Mutating a minibinder against a TorS-associated response regulator

The target is the DNA-binding response regulator in a two-component regulatory system with TorS, from Alphaproteobacteria.

Target sequence: MTADTILVVEDAPESLEMVAGYLEQQGYSCLRAANGAQLRAALQKSQPALIILDINLPDADGIALAHELDLGKRGGLIFLTSRDADEDEINGLEAGGDDYIIKPVNLRTLLARVRNVLRRSGESILTFDGWTLDVIRRELFRPNGQMLELTSGEFNILAALAAQRPQPLSRDFLLDVISNRDPRQVSDHTVDTLVARLRRKMRDGDTEAPIVTVRGLGYALAG

Starting binder sequence: MTVDEMFEDAAVRMVEHLRDIYEDAVFVLRAMIRNSENPPTPEDLVNMALFYLKMMVLFLKAYRRRFERLERKKEREDRRRGLR

Predicted starting complex, target first:
């Protein structure tokens, strides 16, 4: 089965290949467009599940193109923007963009945002080992249906592990997931502490929590 | 934010992002080695490492372009204020 198709629209060749090449390595199918004309041509031939669109194209304003072509209603839409652009443009986006990424693109951010946007409605309810995680309501249920109260950090770690299950996530990745960009409120040991609290809350008699330590790699959800 | 502050912010972010790519590469390579169901060949490991090296090169080229834009912006601002 082929993965979802992502159309990447970026005029800088190194940025275009970095974004598309990385996503292809992650299992996605990518189409490449270097300008607005190529974007239009690609949309005539395909219906990508996600468009990653540079606001600044040589032949067009990416926001204006998104309005003109109604890109937000065709599927997922992520804008790429420059840090030296007016940040008010990011906050005032009217085109139905689902997210935005500041260039030069950070690969961790890219993958996380792509996965979030491509999440289907059925995937808002994640199940693992009999547990049910409602990502929208931010609620966790035991196999017997009992709800467990989680702090925001605990939920964010578990949601990240569940979304990537059974793939391990590093402590640094999980730290980024729970960080609010203030290092004084979040430290390296915080991930281990939250995982320990999650394990304690999820334990049921002799049945251990499904979070495993993968030595040298980090944490994963079993199963 | 001044142009000088933009240079410093970009330099710090470049270093942080490079570290992130390196750490991701090490993480993926370790996960490949531990995969008992589909263990990697040596060629698989080298190719994955080369892929991340390519990503680092592309990333650094993007930051080089950003520094060049900031330098041109500073030159324009210095001319407007008569600073040289």
């Amino acid at each position: 089965m082929t993965a979802d198709t992502i159309l990447v629209v970026e005029d800088a060749p190194e940025s275009l290949e970095m974004v598309a090449g990385y996503l292809e390595q992650q299992g996605y199918s990518c189409l490449r467009a270097a300008n607005g004309a190529q974007l239009r041509a690609a949309l005539q031939k395909s219906q990508p599940a996600l468009i990653i669109l540079d606001i600044n194209l040589p032949d067009a304003d990416g926001i204006a193109l998104a309005h003109e072509l109604d890109l937000g209603k065709r599927g997922g839409l992520i804008f790429l923007t420059s840090r030296d652009a007016d940040e008010d443009e990011i906050n005032g986006l009217e085109a139905g963009g689902d997210d935005y990424i500041i260039k030069p693109v950070n690969l961790r951010t890219l993958l996380a945002r792509v996965r979030n946007v491509l999440r289907r409605s059925g995937e808002s309810i994640l199940t693992f080992d009999g547990w049910t995680l409602d990502v929208i309501r931010r609620e966790l249920f035991r196999p017997n249906g009992q709800m467990l109260e989680l702090t925001s950090g605990e939920f964010n770690i578990l949601a990240a592990l569940a979304a990537q299950r059974p793939q391990p996530l590093s402590r640094d990745f999980l730290l980024d997931v729970i960080s609010n960009r203030d290092p004084r409120q979040v430290s390296d040991h915080t991930v281990d502490t939250l995982v320990a609290r999650l394990r304690r809350k999820m334990r049921d008699g002799d049945t251990e929590a499904p979070i495993v330590t993968v030595r040298g790699l980090g944490y994963a959800l079993a199963g | 934010m001044t142009v000088d502050e933009m240079f410093e912010d970009a330099a710090v972010r470049m270093v942080e992002h490079l570290r992130d790519i390196y750490e991701d590469a090490v993480f993926v390579l370790r996960a490949m080695i531990r995969n008992s169901e589909n263990p990697p060949t040596p060629e698989d490991l080298v190719n994955m490492a080369l892929f991340y090296l390519k990503m680092m090169v592309l990333f650094l080229k993007a930051y080089r372009r950003r520094f060049e834009r900031l330098e041109r912006k500073k030159e324009r601002e210095d001319r407007r204020r008569g600073l040289r």

All structures and binding outcomes here are computed predictions, not laboratory measurements.

Round 1. What does R30P do to the binder's first helix, where R30 only grazes target G216? Result: The variant ranks far lower than the starting design, which remains the baseline. It has no reliable predicted placement on the target. Proline lacks the backbone NH that a helix uses for hydrogen bonding, so distortion of the helix probably contributes to the drop.

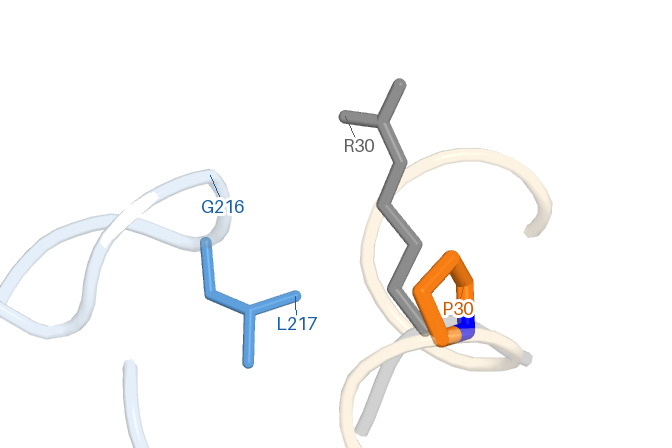
R30P overlaid on the baseline pose near target G216 and L217, with the old side chain in gray, the new one in orange and target residues in blue. Here and below, any dashes link polar atoms that lie close in one sampled model; the discussion ignores those that don't recur across predictions.

Round 2. In the binder's second helix, F51 rests against target G21, Y22 and Q25. How does F51N fare? Result: It ranks far lower, and the prediction no longer settles on a bound arrangement. A glycine leaves an open spot on the target helix that a flat, nonpolar ring can cover. Asparagine is probably too small and polar to reproduce that fit.

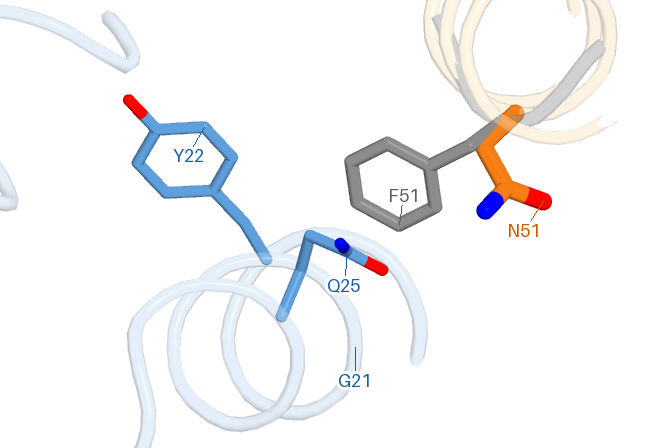
F51N overlaid on the baseline pose, with target G21, Y22 and Q25.

Round 3. Next door, binder Y52 makes only glancing contact with target Y22 and Q26. What happens with Y52M? Result: This mutation also ranks far lower, leaving the binder's position uncertain. Such light contacts do not explain so large a loss. The ring may help brace the binder's own helices in a way that flexible methionine cannot.

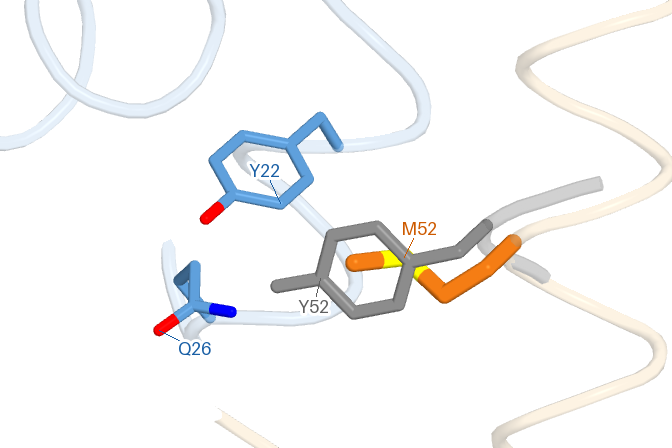
Y52M beside target Y22 and Q26.

Round 4. What if R30Y puts an aromatic ring in place of the arginine that brushes target G216? Result: The design ranks lower, though the drop is smaller than with proline. Again there is no dependable bound structure. Tyrosine can sit in a helix, so the two mutations together suggest that arginine offers something of its own, perhaps its charge, that its slight contact does not reveal.

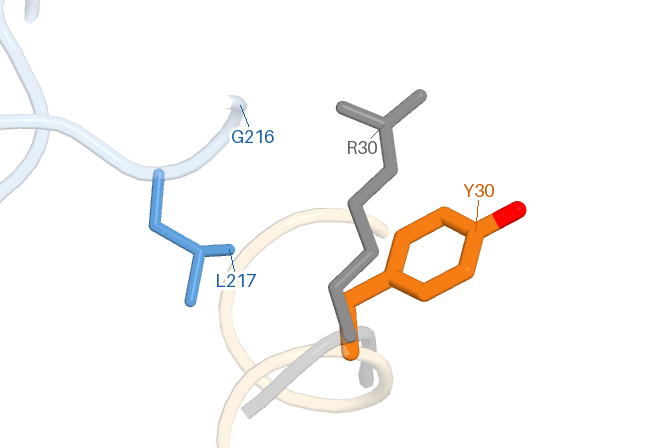
R30Y near target G216 and L217.

Round 5. Binder H17, in the first helix, lies against target N106 and hydrogen bonds to it. Does H17N make a difference? Result: The ranking is about the same, and the baseline keeps histidine. Asparagine preserves both interactions with target N106, while a salt bridge appears elsewhere between binder K73 and target D84. An amide seems able to do the job of the histidine ring here.

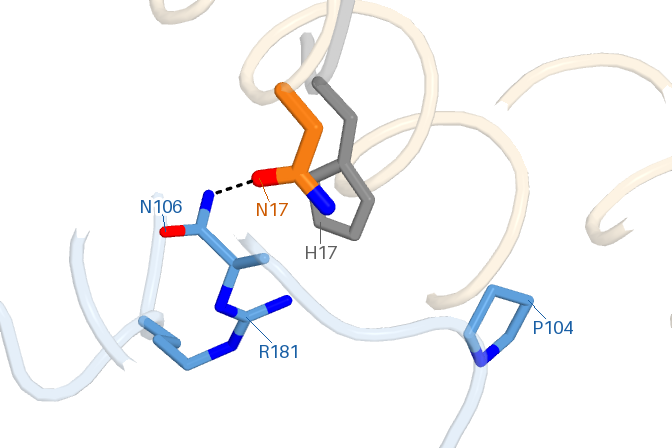
H17N with target P104, N106 and R181.

Round 6. Binder K61 leans on target E14 from the second helix. What comes of removing its charge with K61L? Result: The variant ranks higher and becomes the baseline. Leucine still touches target E14, but the binder shifts, and its D20 trades a hydrogen bond to target N106 for a backbone hydrogen bond with target R108. The lysine was providing packing without a salt bridge, despite the nearby acid. Leucine may supply that packing with less flexibility while also favoring the helix.

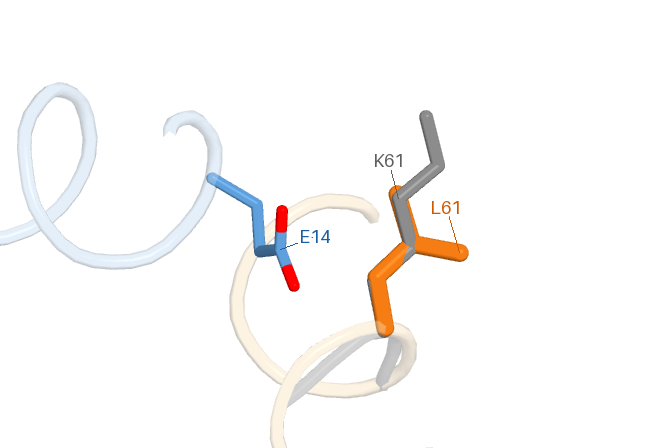
K61L beside target E14, with the earlier binder overlaid on the new pose.

Round 7. In this baseline, binder R69 in the second helix hydrogen bonds to target S82 and forms a salt bridge with target D84. How does R69G compare? Result: It ranks roughly level, so R69 stays. The pose moves, and glycine makes no lasting contact with the target. Exposed polar interactions compete with water, which may be why these can be lost at little predicted cost.

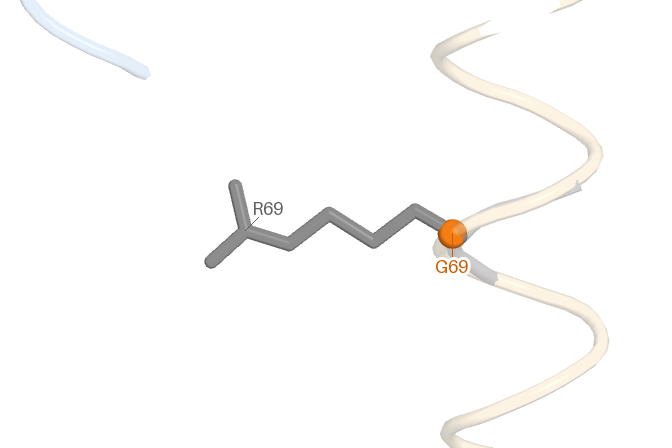
R69G with the earlier binder overlaid on the new pose and no target residue close enough to draw.

Round 8. Binder L58, in the second helix, nestles among target E14, E17 and M18. What follows when L58A shortens it? Result: The design ranks far lower, with no convincing placement on the target. Leucine can reach both the methionine and the carbon stems of the glutamates. Alanine suits a helix well, so the likelier problem is a gap in the middle of the interface.

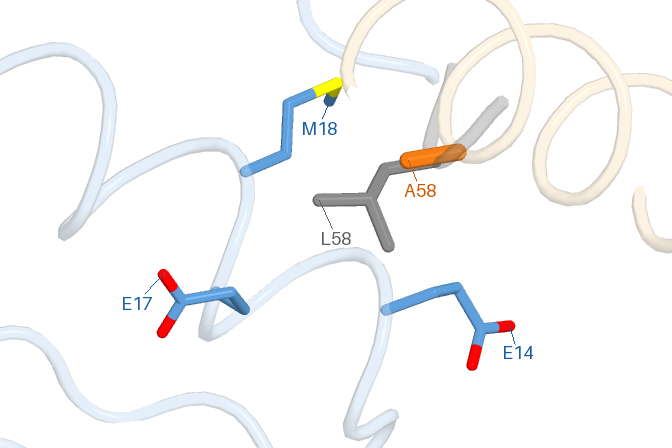
L58A overlaid on the baseline pose, with target E14, E17 and M18.

Round 9. What is the effect of H17L, which makes the binder side chain that touches and hydrogen bonds to target N106 nonpolar? Result: The rank hardly moves, and the mutation is not kept. Leucine gives up the hydrogen bond but contacts target P104 as well as N106. In the shifted pose, binder D20 hydrogen bonds to target N106, and binder D24 to target Y22. These gains may offset the loss, or the original bond may simply be worth little.

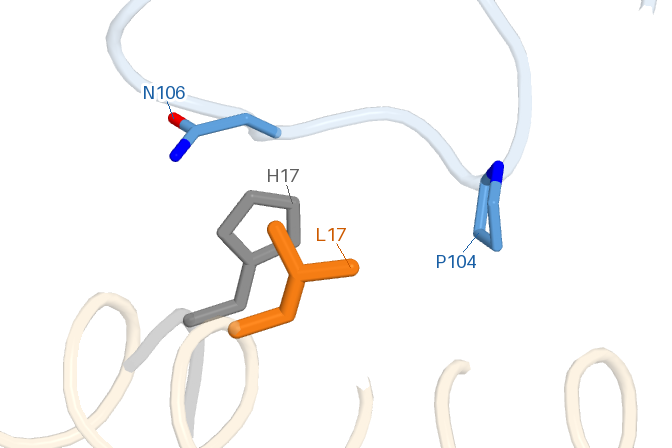
H17L next to target P104 and N106.

Round 10. Binder A62, in the second helix, sits just within reach of target E14, S15 and P104. How does the bulkier A62L do? Result: It ranks lower than the baseline. Leucine presses against target E14, S15 and M18, but the binder moves and its M55 loses contact with target Y22. The larger side chain seems to act as a wedge, gaining local contact at the expense of packing elsewhere.

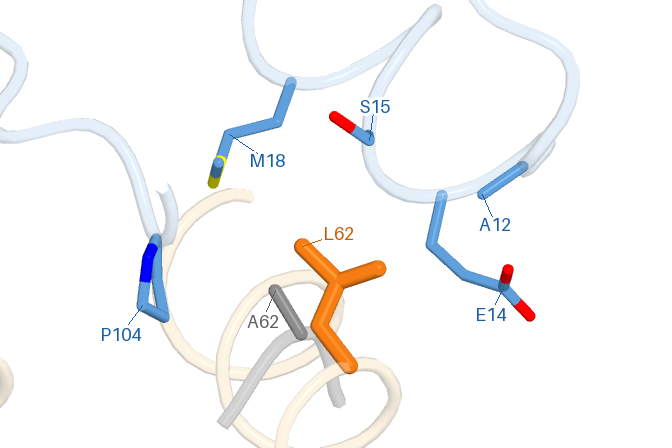
A62L among target A12, E14, S15, M18 and P104.

Round 11. F51Y adds a hydroxyl to the binder ring that covers target G21, Y22 and Q25. Where does that leave the design? Result: It ranks far lower, and no trustworthy complex is predicted. The hydroxyl may lack room, or may be buried without a partner. Together with F51N, this suggests that the site depends on both the shape and the nonpolar character of phenylalanine.

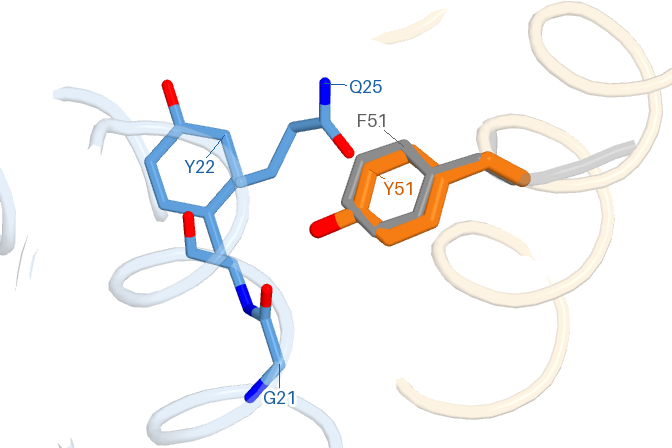
F51Y overlaid on the baseline pose, with target G21, Y22 and Q25.

Round 12. The binder's own Y22, in the first helix, has no consistent contact with the target. What does Y22P change? Result: The variant ranks far lower and cannot be placed on the target with confidence. With no direct contact to lose, the likely cause lies in the binder's fold. Proline could kink the helix, and removing the ring could loosen internal packing.

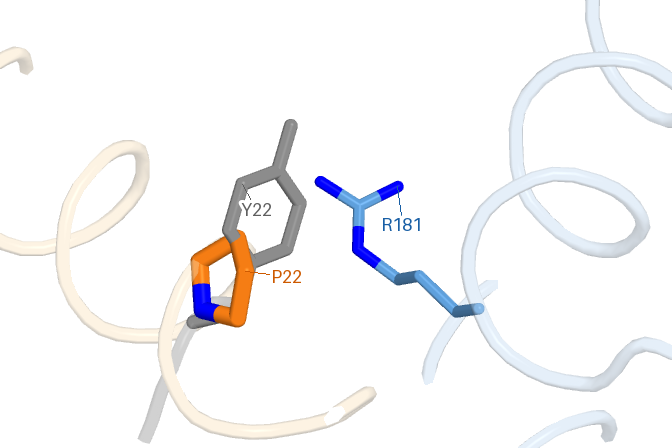
Binder mutation Y22P overlaid on the baseline pose, near target R181.

Round 13. Binder F59, in the second helix, lies against target M18. What happens when F59Q swaps the ring for an amide? Result: This design ranks far higher, and the baseline now carries F59Q/K61L. Glutamine keeps the contact with target M18 and adds a hydrogen bond to the backbone of target V105. As the pose adjusts, binder D20 regains its hydrogen bond to target N106, although binder E16 comes near the like-charged target D172. The gain probably comes from satisfying a backbone group in the target loop, which phenylalanine could not do.

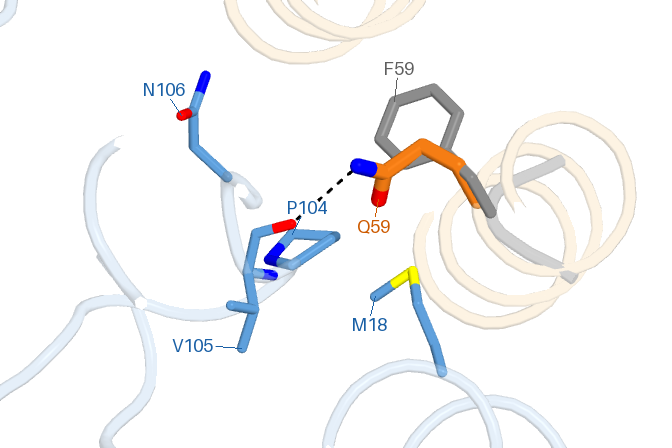
F59Q with target M18, P104, V105 and N106, the earlier binder overlaid on the new pose.

Round 14. One helical turn away, binder M55 spans target M18, Y22 and L107. How does M55I, an exchange of one hydrophobic residue for another, turn out? Result: It ranks far lower. Isoleucine retains only the contact with target Y22. It is shorter and branches next to the backbone, so it probably cannot stretch across this patch as methionine does.

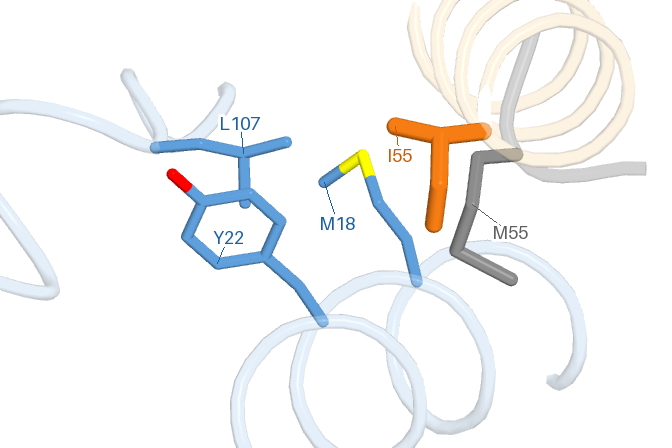
M55I with target M18, Y22 and L107.

Round 15. Binder R66, in the second helix, touches target P104. What does reversing its charge with R66E do? Result: The mutation ranks higher and joins the baseline. Glutamate still touches target P104, while binder R69 and K73 gain salt bridges with target D84. Binder R13 stops resting against target R83, and binder E16 is no longer close to target D172. A negative charge may ease repulsion in this arginine-rich stretch of the binder and near target R83, letting the neighboring side chains settle differently.

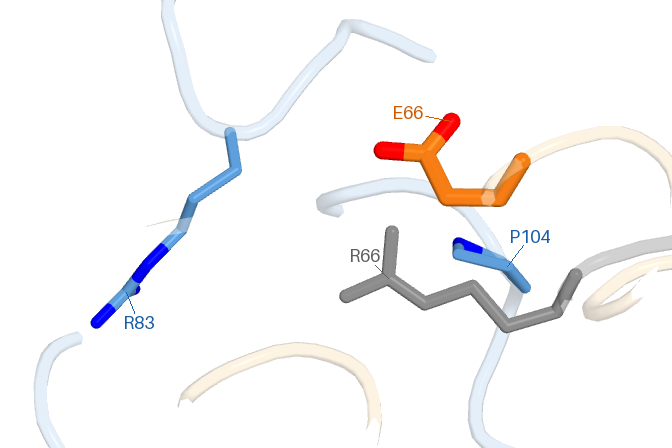
R66E near target R83 and P104.

Round 16. Binder F27, in the first helix, now lies on target P168 and L217. Does F27V alter the ranking? Result: The two designs rank about equally, and F27 is retained. Valine has no persistent contact with the target, which suggests that this outlying patch adds little to predicted binding.

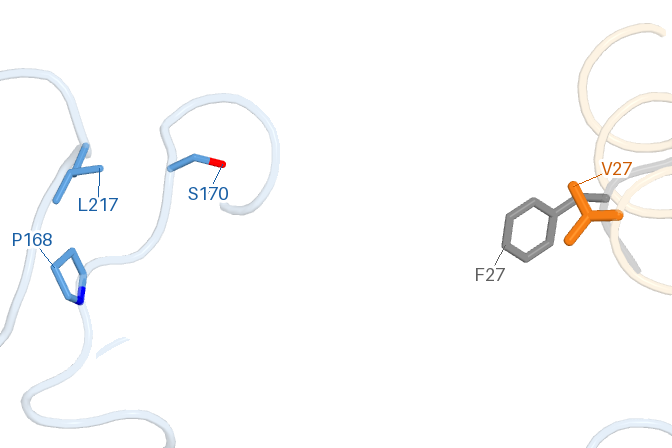
F27V with target P168, S170 and L217.

Round 17. In the second helix, binder Y63 sits against target P104. What happens when Y63G removes the side chain? Result: The variant ranks lower, so tyrosine stays. Glycine only skims target P104. Aromatic rings pair well with proline, and losing that contact probably matters, though glycine may also loosen the helix.

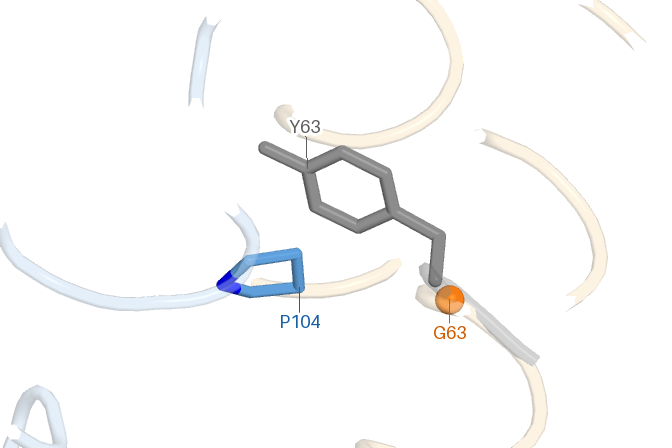
Y63G beside target P104.

The best design in the series is F59Q/K61L/R66E. It ranks far higher than the start, and its interface is predicted with confidence.

Final binder sequence: MTVDEMFEDAAVRMVEHLRDIYEDAVFVLRAMIRNSENPPTPEDLVNMALFYLKMMVLQLLAYRREFERLERKKEREDRRRGLR

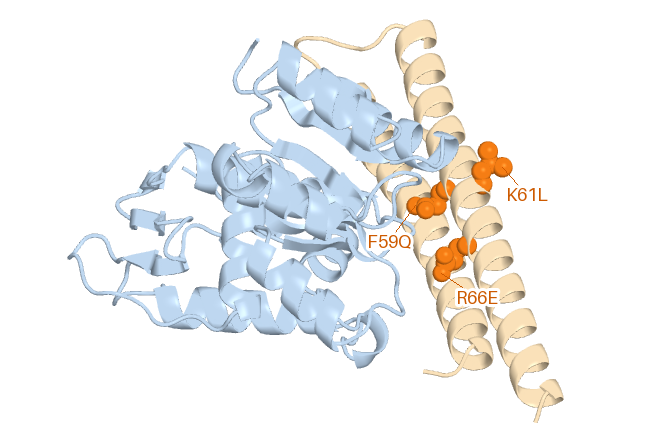
The whole final complex, with the target in pale blue, the binder in pale orange and the side chains changed by F59Q/K61L/R66E as orange spheres.

For this target, the predictions favor a closely fitted nonpolar strip on the binder's second helix. Binder position 51 prefers phenylalanine over target G21, Y22 and Q25. Position 55 calls for methionine's reach across target M18, Y22 and L107, and position 58 for leucine's bulk among target E14, E17 and M18. Beside that strip, the largest gain comes from a glutamine at binder position 59 that hydrogen bonds to the backbone of target V105.

Farther along the binder, the predictions favor leucine at 61 against target E14 and, around target P104, a small residue at 62, tyrosine at 63 and glutamate over arginine at 66. On the first helix, binder D20, E23 and D24 form salt bridges with target R108 in the final model, though no round tests them. Binder positions 17, 27 and 69 tolerate the replacements tried, even when contacts are lost.

The predictions argue against prolines in the binder's first helix, polar groups at 51, shorter side chains at 55 or 58, extra bulk at 62 and glycine at 63. They also favor leaving binder R30 and Y52 in place, however little those residues touch the target.